An aspartate lodged between an isoleucine and a phenylalanine sets a negative charge amid greasy side chains on a loop of our target, a pentapeptide repeat protein from Bacteroidota. Facing it is a helical minibinder of 68 residues. Nothing here has been measured: the structures and all changes in binding are a model's predictions.

The target reads: MKKMNVDNLNAMIKSYQEDVKSDIDNLHISDYKFENIRFEYTGLRNNVFKNCIFKNIKFETVYFSKSVFRQCLFNNCEFESIDFGLFEVLFENVIFYKTNFYKTDVLSSSFINAHFIKCNFNYFDISGNILENCRIIDCDTSGLIFSPDAFAKNNFID

The starting binder reads: DETKEYMIERMKRNYKKMSPEMQAIYKKYIEKAEAVDNATEVVDVIFDLHRELIKKGFAKEALNAYFQ

Predicted structure:
């Protein structure tokens, strides 16, 4: 596991935006703000993100397999992670704020104490996943699909 | 592996509706997916498939086939 400092992270993001898009896999990233980035056809796999902010990020055909997000904020982001782009991912203590989900496949993943606030779901099927202590507040849920069997998991949709 | 087989079945769902060029690409990646051991490896194969599709200009056609 490679732990990144701020200077290394800044250089990596600058390189990603200037060069041929390289995958960002197998890293431990803490206390970092990703801002105004378009990730496209990129692996973001087997990473640990702790206490990170993602602001104005577009994830277009991004593969997150086995990544863990703890204590993260997604602010004004877009997810278009088709064809199992979210597979075996853990979101724990995460806020999705003013974030849109387009054609996003999620499978074998966990959302633990995840809050979706002012989000739009154009197609987001979260059936086949674990949801526990989640809140969906002030969202357009017309495109949200979930299993009705999550009764004892303390989930609320406002 | 039930999840692996589900993923491979989804790769095949719209195969017959694809152009011959797109079918040849999908056939290659379906064979690769069948040869790996678990669902995580299948997802990596699917990712490689999408990279090849975009590189060869088939991204729009692939999306149409996927969401039919």
């Amino acid at each position: 596991m490679k732990k990144m400092n701020v200077d290394n992270l800044n250089a990596m993001i600058k390189s990603y935006q200037e060069d041929v898009k390289s995958d960002i896999d197998n890293l431990h990233i803490s206390d970092y703000k990703f801002e105004n980035i378009r990730f496209e056809y990129t692996g973001l796999r087997n990473n640990v993100f702790k206490n990170c902010i993602f602001k104005n990020i577009k994830f277009e055909t991004v593969y997150f397999s086995k990544s863990v997000f703890r204590q993260c904020l997604f602010n004004n982001c877009e997810f278009e992670s088709i064809d199992f782009g979210l597979f075996e991912v853990l979101f724990e203590n995460v806020i999705f704020y003013k974030t849109n989900f387009y054609k996003t496949d999620v499978l074998s993943s966990s959302f633990i104490n995840a809050h979706f606030i002012k989000c739009n779901f154009n197609y987001f099927d979260i059936s086949g996943n674990i949801l526990e202590n989640c809140r969906i507040i002030d969202c357009d849920t017309s495109g949200l699909i979930f299993s009705p069997d999550a009764f004892a998991k303390n989930n609320f949709i406002d | 592996d039930e999840t692996k087989e589900y993923m491979i079945e989804r790769m095949k769902r719209n195969y017959k509706k694809m152009s011959p060029e797109m079918q040849a690409i999908y056939k290659k990646y379906i064979e690769k997916a069948e040869a790996v051991d678990n669902a995580t490896e299948v997802v990596d194969v699917i990712f490689d498939l999408h990279r090849e599709l975009i590189k060869k200009g088939f991204a729009k056609e692939a999306l149409n086939a996927y969401f039919q």

That aspartate is the target's Asp83. The binder's first helix meets it with Arg10 and lies against target Phe84 and Phe87. The third helix hydrogen-bonds to it through His50 and crosses target Tyr41 and Tyr63, while the fourth helix and the tail reach target Ile82 and Lys103. Each trial makes one or more swaps in the best binder so far, called the parent, and is compared with it.

What does Phe67Met do in the binder's tail? It is predicted to strengthen binding. The phenylalanine lay against target Ile82 and Lys103; the methionine keeps Lys103 and reaches Tyr123, while binder Tyr66 takes up contact with Ile82. A flexible hydrophobic chain may settle here more easily than a rigid ring. This design becomes the parent.

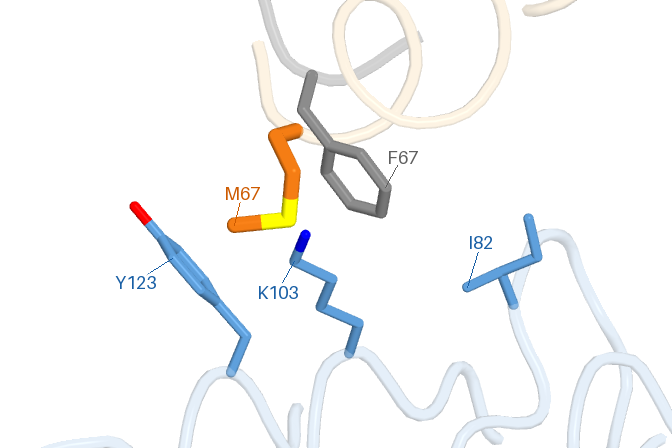
Phe67Met near target Ile82, Lys103 and Tyr123, with the old side chain gray, the new one orange and target residues blue, as in all the close-ups. The close-ups each come from a single predicted structure, whose polar contacts are dashed; some don't hold up in repeat predictions, and the text doesn't count them.

How does the binder respond to Arg10Glu/Leu63Asn? The pair is expected to hurt badly, and the model finds no convincing way to dock it. Arg10 formed salt bridges with target Asp83 and Asp105, which would probably repel a glutamate. Asparagine also replaces a leucine that rested on target Ile82 and Lys103, so either swap could contribute. The parent stays.

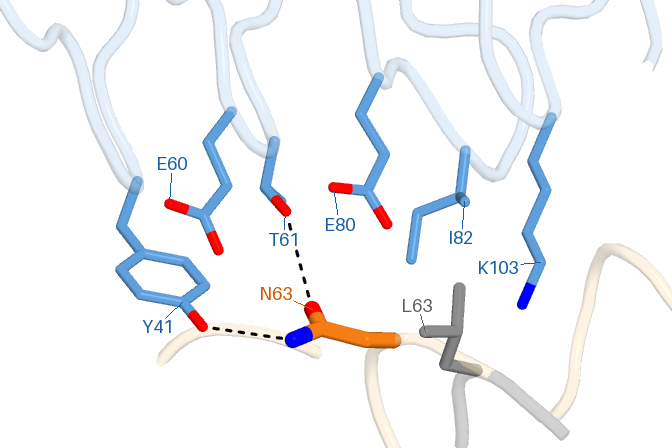
Leu63Asn with target Glu60, Glu80, Ile82 and Lys103.

What about Thr3Val/Thr40Tyr? This is expected to be a far weaker binder, with no reliable placement on the target. In the parent, Thr3 touches target Phe87, and Thr40 sits against target Lys66 and hydrogen-bonds to Glu88. Valine is close to threonine in size, so crowding by the tyrosine is the likelier problem, though that is an inference.

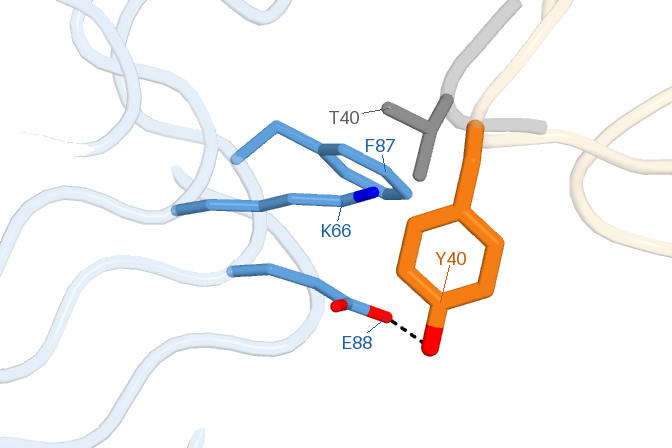
Thr40Tyr with target Lys66, Phe87 and Glu88.

What follows from Phe47Leu/Leu63Lys? Together they are predicted to improve binding. Lys63, on the fourth helix, gives up the leucine's contacts with target Ile82 and Lys103 and forms salt bridges with the strand residues Glu60 and Glu80. Leu47, on the third helix, keeps target Tyr41, Thr42 and Tyr63 but leaves Gly43 and Arg45.

The neighbours adjust too. Binder Ile46 reaches target Tyr63, His50 meets target Tyr41, and Arg51 hydrogen-bonds to that tyrosine's backbone while escaping the like charge of target Arg45. Binder Thr40 loses its bond to Glu88. Charge pairing and a better seated helix are both plausible causes, and both swaps are carried forward.

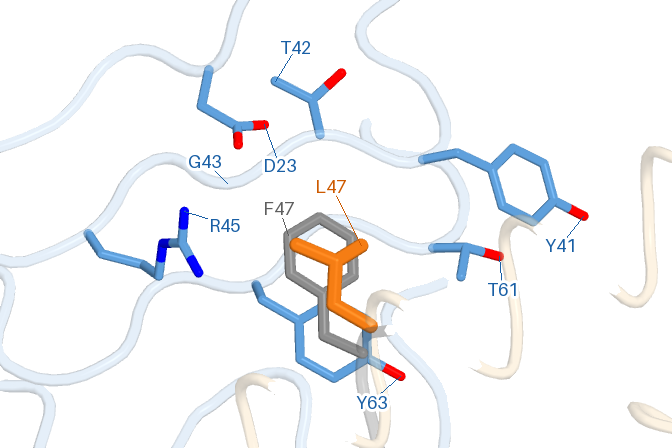
Phe47Leu among target Tyr41, Thr42, Gly43, Arg45 and Tyr63.

Where does Ala39His/Ala59Val lead? It is predicted to weaken binding sharply, and no dependable complex emerges. Binder Ala39 sits against target Phe87, while Ala59 only grazes target Tyr41. Both swaps add bulk, which may obstruct the interface or disturb the binder's own helices. Neither is kept.

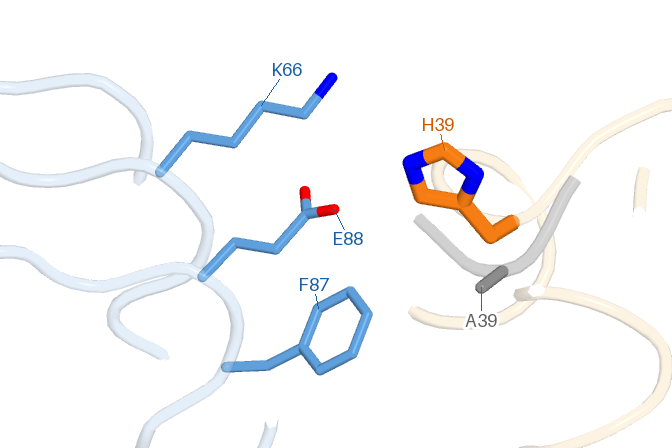
Ala39His beside target Lys66, Phe87 and Glu88.

How does Arg10Lys/Leu47Phe compare? These swaps are expected to hurt. Lys10 keeps target Phe84 and Asp105 but loses the salt bridge to Asp83. The restored Phe47 regains target Gly43 and Arg45, yet the new contacts of binder Ile46, His50 and Arg51 disappear, and Arg51 again lies near the target's Arg45. That reversal suggests leucine lets the helix sit better, although the lysine may share the blame.

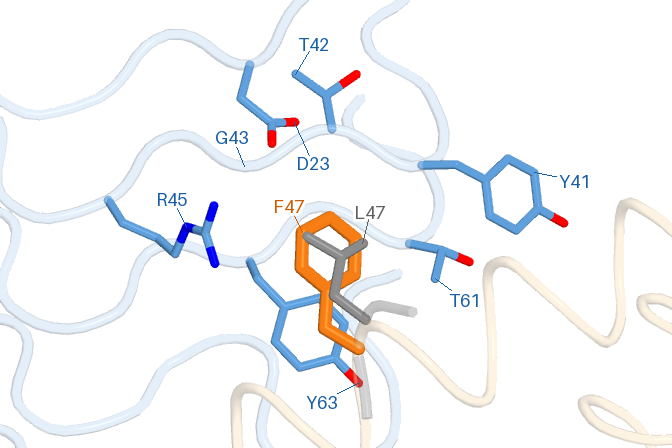
Leu47Phe among target Tyr41, Thr42, Gly43, Arg45 and Tyr63.

What is the effect of Tyr26Arg/Ile54Ala? Predicted binding is about the same. Tyr26, on the second helix, only brushed target Asp83, and the arginine finds no lasting partner. Ala54 still touches target Tyr41, as the isoleucine did, so hydrophobic bulk there seems to add little. The parent is retained.

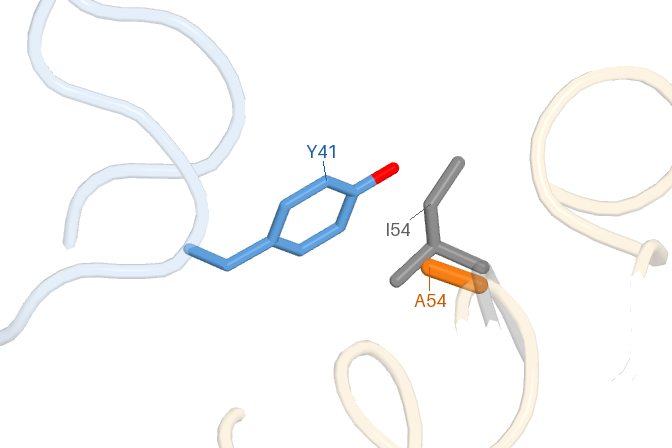
Ile54Ala next to target Tyr41.

And Met67Tyr, back in the tail? It is expected neither to help nor to hurt. The tyrosine keeps the methionine's contact with target Lys103 and loses the one with Tyr123. Since this ring does about as well as methionine, flexibility alone cannot explain the earlier gain over phenylalanine. Met67 stays.

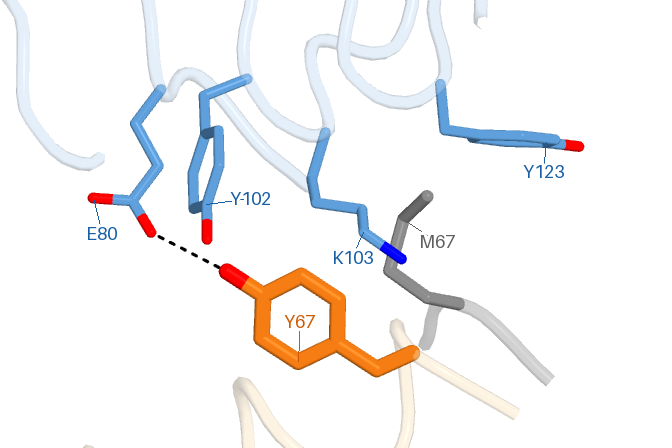
Met67Tyr near target Lys103 and Tyr123.

What happens with Met7Thr/His50Tyr? The combination is predicted to impair binding severely, leaving the bound arrangement uncertain. Met7 covered target Phe84 and Phe87, which a short, polar threonine is poorly suited to do. His50 nestled among target Tyr41, Thr61, Ile82 and Asp83, hydrogen-bonding to the aspartate, and a tyrosine may be too long for that space. Their separate costs are unknown.

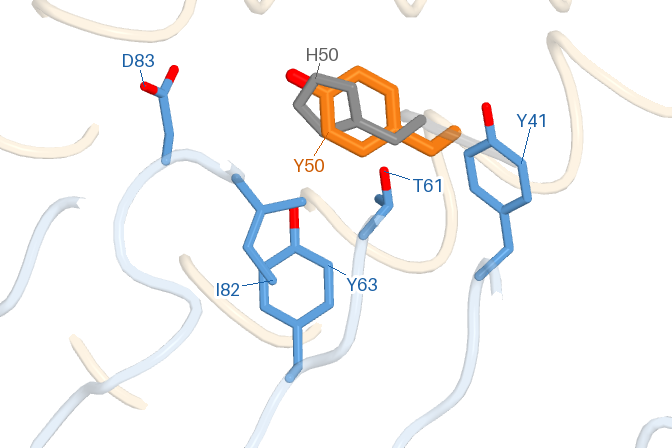
His50Tyr among target Tyr41, Thr61, Tyr63, Ile82 and Asp83.

What do the two lysines of Thr3Lys/Ile54Lys do? The result is expected to be a stronger binder. Lys3 still lies on target Phe87 and adds a salt bridge to Glu88 and a hydrogen bond to Ser108. Lys54 still lies on target Tyr41 and adds a salt bridge to Glu40. Lysine's carbon chain can rest on a ring while its charged tip reaches an acid, which plausibly suits both spots. The pair joins the parent, with the credit undivided.

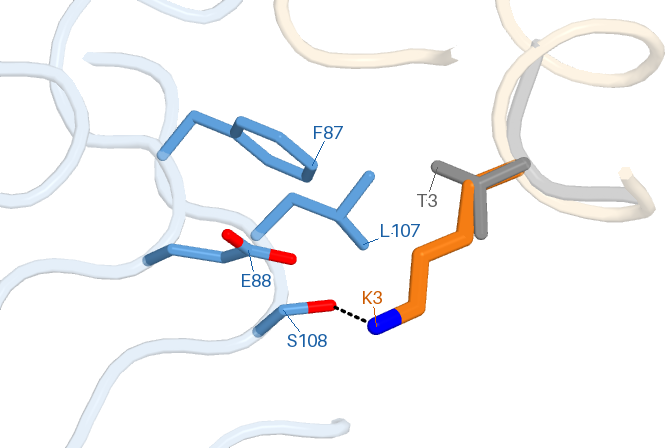
Thr3Lys with target Phe87, Glu88, Leu107 and Ser108.

How does the first helix take Met7Ile/Arg10Lys? Binding is predicted to weaken. Ile7 keeps target Phe84 but trades Phe87 for Leu107, and Lys10 again reaches Asp105 without Asp83. Binder Asn14 picks up a hydrogen bond to Asp83, while Ile46 loses Phe84. Both designs with Lys10 fall behind, hinting that arginine's broad charged head fits better, but each carries a second swap.

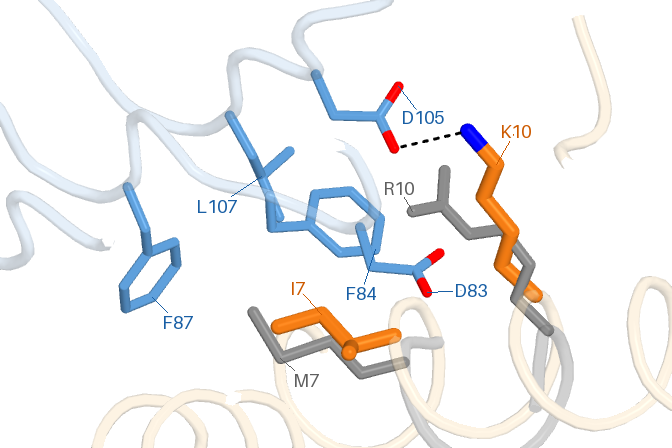
Met7Ile and Arg10Lys with target Asp83, Phe84, Phe87, Asp105 and Leu107.

What comes of Arg51Leu/Tyr66Phe? This variant is expected to be a weaker binder. Leu51 leans on target Tyr41 but cannot make arginine's salt bridge to Asp23 or its hydrogen bond to the Tyr41 backbone. Phe66 keeps the tyrosine's packing against target Ile82, Asp83, Lys103 and Asp105, losing only the hydrogen bond to Asp105. Either polar loss could matter, and the parent stands.

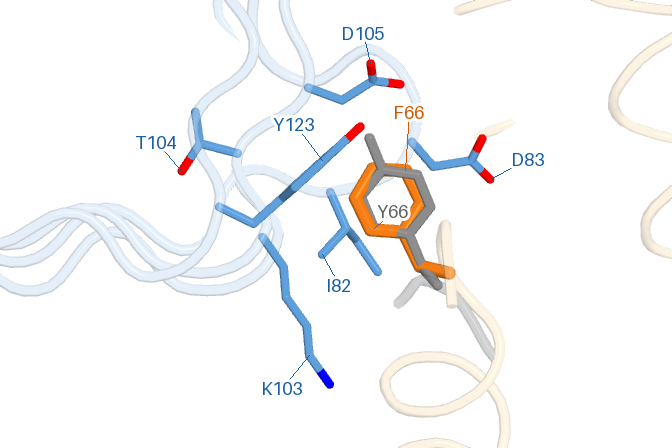
Tyr66Phe with target Ile82, Asp83, Lys103 and Asp105.

What does Tyr66Ala do by itself? It leaves predicted binding essentially unchanged. The alanine touches only target Ile82, and binder Arg10 even loses its salt bridge to Asp83. The contacts do not explain this tolerance. It does suggest that Arg51Leu drove the previous decline, and it cautions against blaming the Lys10 results on the Asp83 bridge alone. Tyr66 remains.

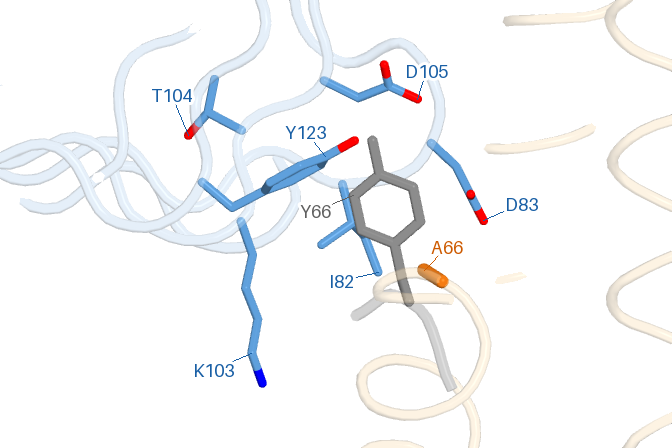
Tyr66Ala with target Ile82, Asp83, Lys103 and Asp105.

How does Lys54Leu/Lys63Leu fare? It is predicted to impair binding. Leu54 keeps target Tyr41 but loses Glu40. Leu63 lies against target Glu80, Ile82 and Lys103, with a backbone hydrogen bond to Lys103, but the salt bridges to Glu60 and Glu80 are gone. Binder Ile46 and His50 also stop packing against Asp83. Hydrophobic contact seems a poor substitute for charge beside these acidic strands.

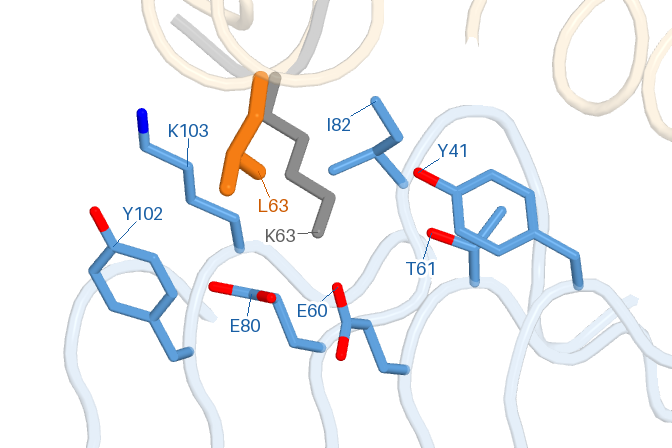
Lys63Leu with target Glu60, Glu80, Ile82 and Lys103.

What does Met67Tyr do in the present parent? Again, no real change in binding is predicted. This time the methionine touches only target Lys103, and the tyrosine adds Tyr123. That contact has now been both lost and gained without consequence, so it probably counts for little. Methionine is kept.

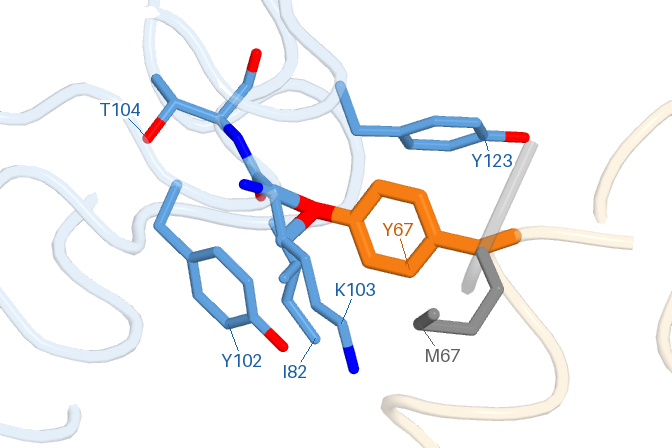
Met67Tyr near target Ile82, Lys103 and Tyr123.

What about Lys54Gly/Lys63Leu? The swaps are expected to hurt. Gly54 scarcely reaches target Tyr41, Leu63 rests on Glu80 and Lys103, and the bridges to Glu40, Glu60 and Glu80 are again missing. Extra packing by binder Leu47, Arg51 and Tyr66 apparently does not compensate. Glycine can also loosen a helix, but the decline with leucine at 54 points to the lost charges as the common cause.

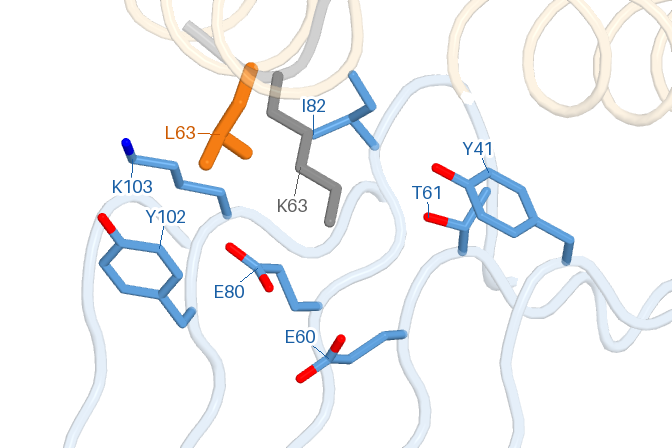
Lys63Leu with target Tyr41, Glu60, Glu80 and Lys103.

What difference does Arg51Lys make? It is expected to bind about as well as the parent. Lysine keeps the salt bridge to target Asp23 and rests against Tyr41 instead of hydrogen-bonding to its backbone, while binder Leu47 shifts from Tyr41 to Thr42. Set beside the leucine variant, this suggests that the positive charge matters more than the hydrogen bond. Arg51 stays.

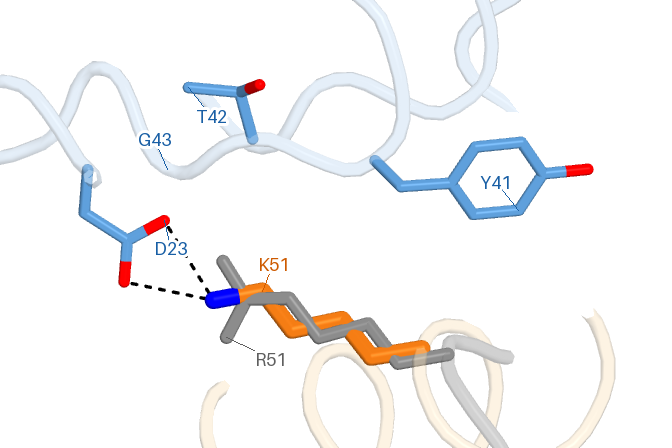
Arg51Lys with target Asp23, Tyr41, Thr42 and Gly43.

How does the binder take Arg51Pro/Tyr66Ile? Binding is predicted to weaken greatly, and the model cannot place this variant with confidence. Proline removes the charge that paired with target Asp23 and probably disrupts the third helix. Because position 66 tolerated alanine, proline is the stronger suspect, though a branched isoleucine could bring its own trouble.

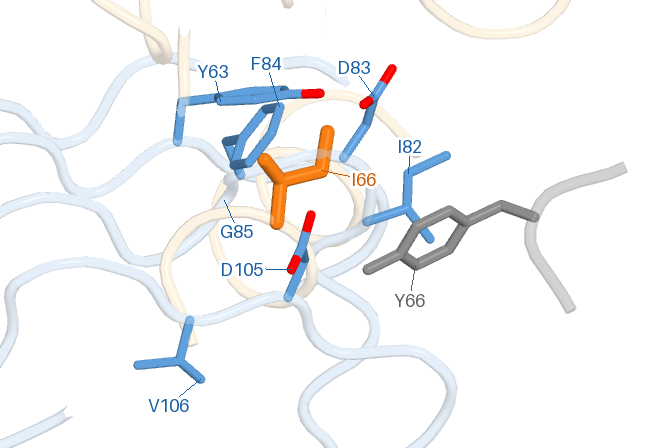
Tyr66Ile laid onto the parent's pose, near target Ile82, Asp83 and Asp105.

The best design overall carries Thr3Lys/Phe47Leu/Ile54Lys/Leu63Lys/Phe67Met. It is expected to be a far stronger binder than the starting design, and its interface is modelled with confidence.

Its sequence is: DEKKEYMIERMKRNYKKMSPEMQAIYKKYIEKAEAVDNATEVVDVILDLHRELKKKGFAKEAKNAYMQ

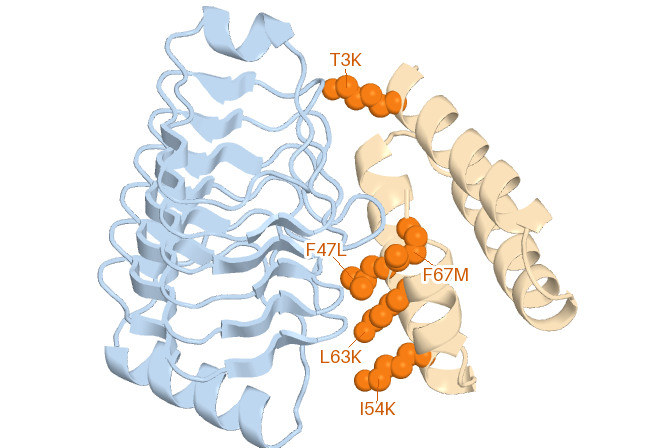
The whole final complex, with the target pale blue, the binder pale orange and the side chains that differ from the start as orange spheres.

For this target, the predictions favor a snug, largely hydrophobic centre ringed by positive charge. In the centre, they favor keeping binder Met7 on target Phe84 and Phe87, Leu47 on target Tyr41 and Tyr63, and His50 and Arg10 at Asp83, with the arginine also reaching Asp105. Binder Tyr6, Val43 and Ile46 add packing, and Asp44 pairs with target Arg45, though none of these was varied.

Around the rim, they favor binder lysines at 3 for target Glu88, at 54 for Glu40 and at 63 for Glu60 and Glu80, plus arginine or lysine at 51 for Asp23. The tail is more forgiving, accepting tyrosine or alanine at 66 and methionine or tyrosine at 67.

They count against an acid at binder position 10, a short polar residue at 7, added bulk at 39, 40, 50 or 59, proline in the third helix, and uncharged replacements for the rim's basic residues. These warnings come from paired swaps, so each is less certain for a single position than for its pair.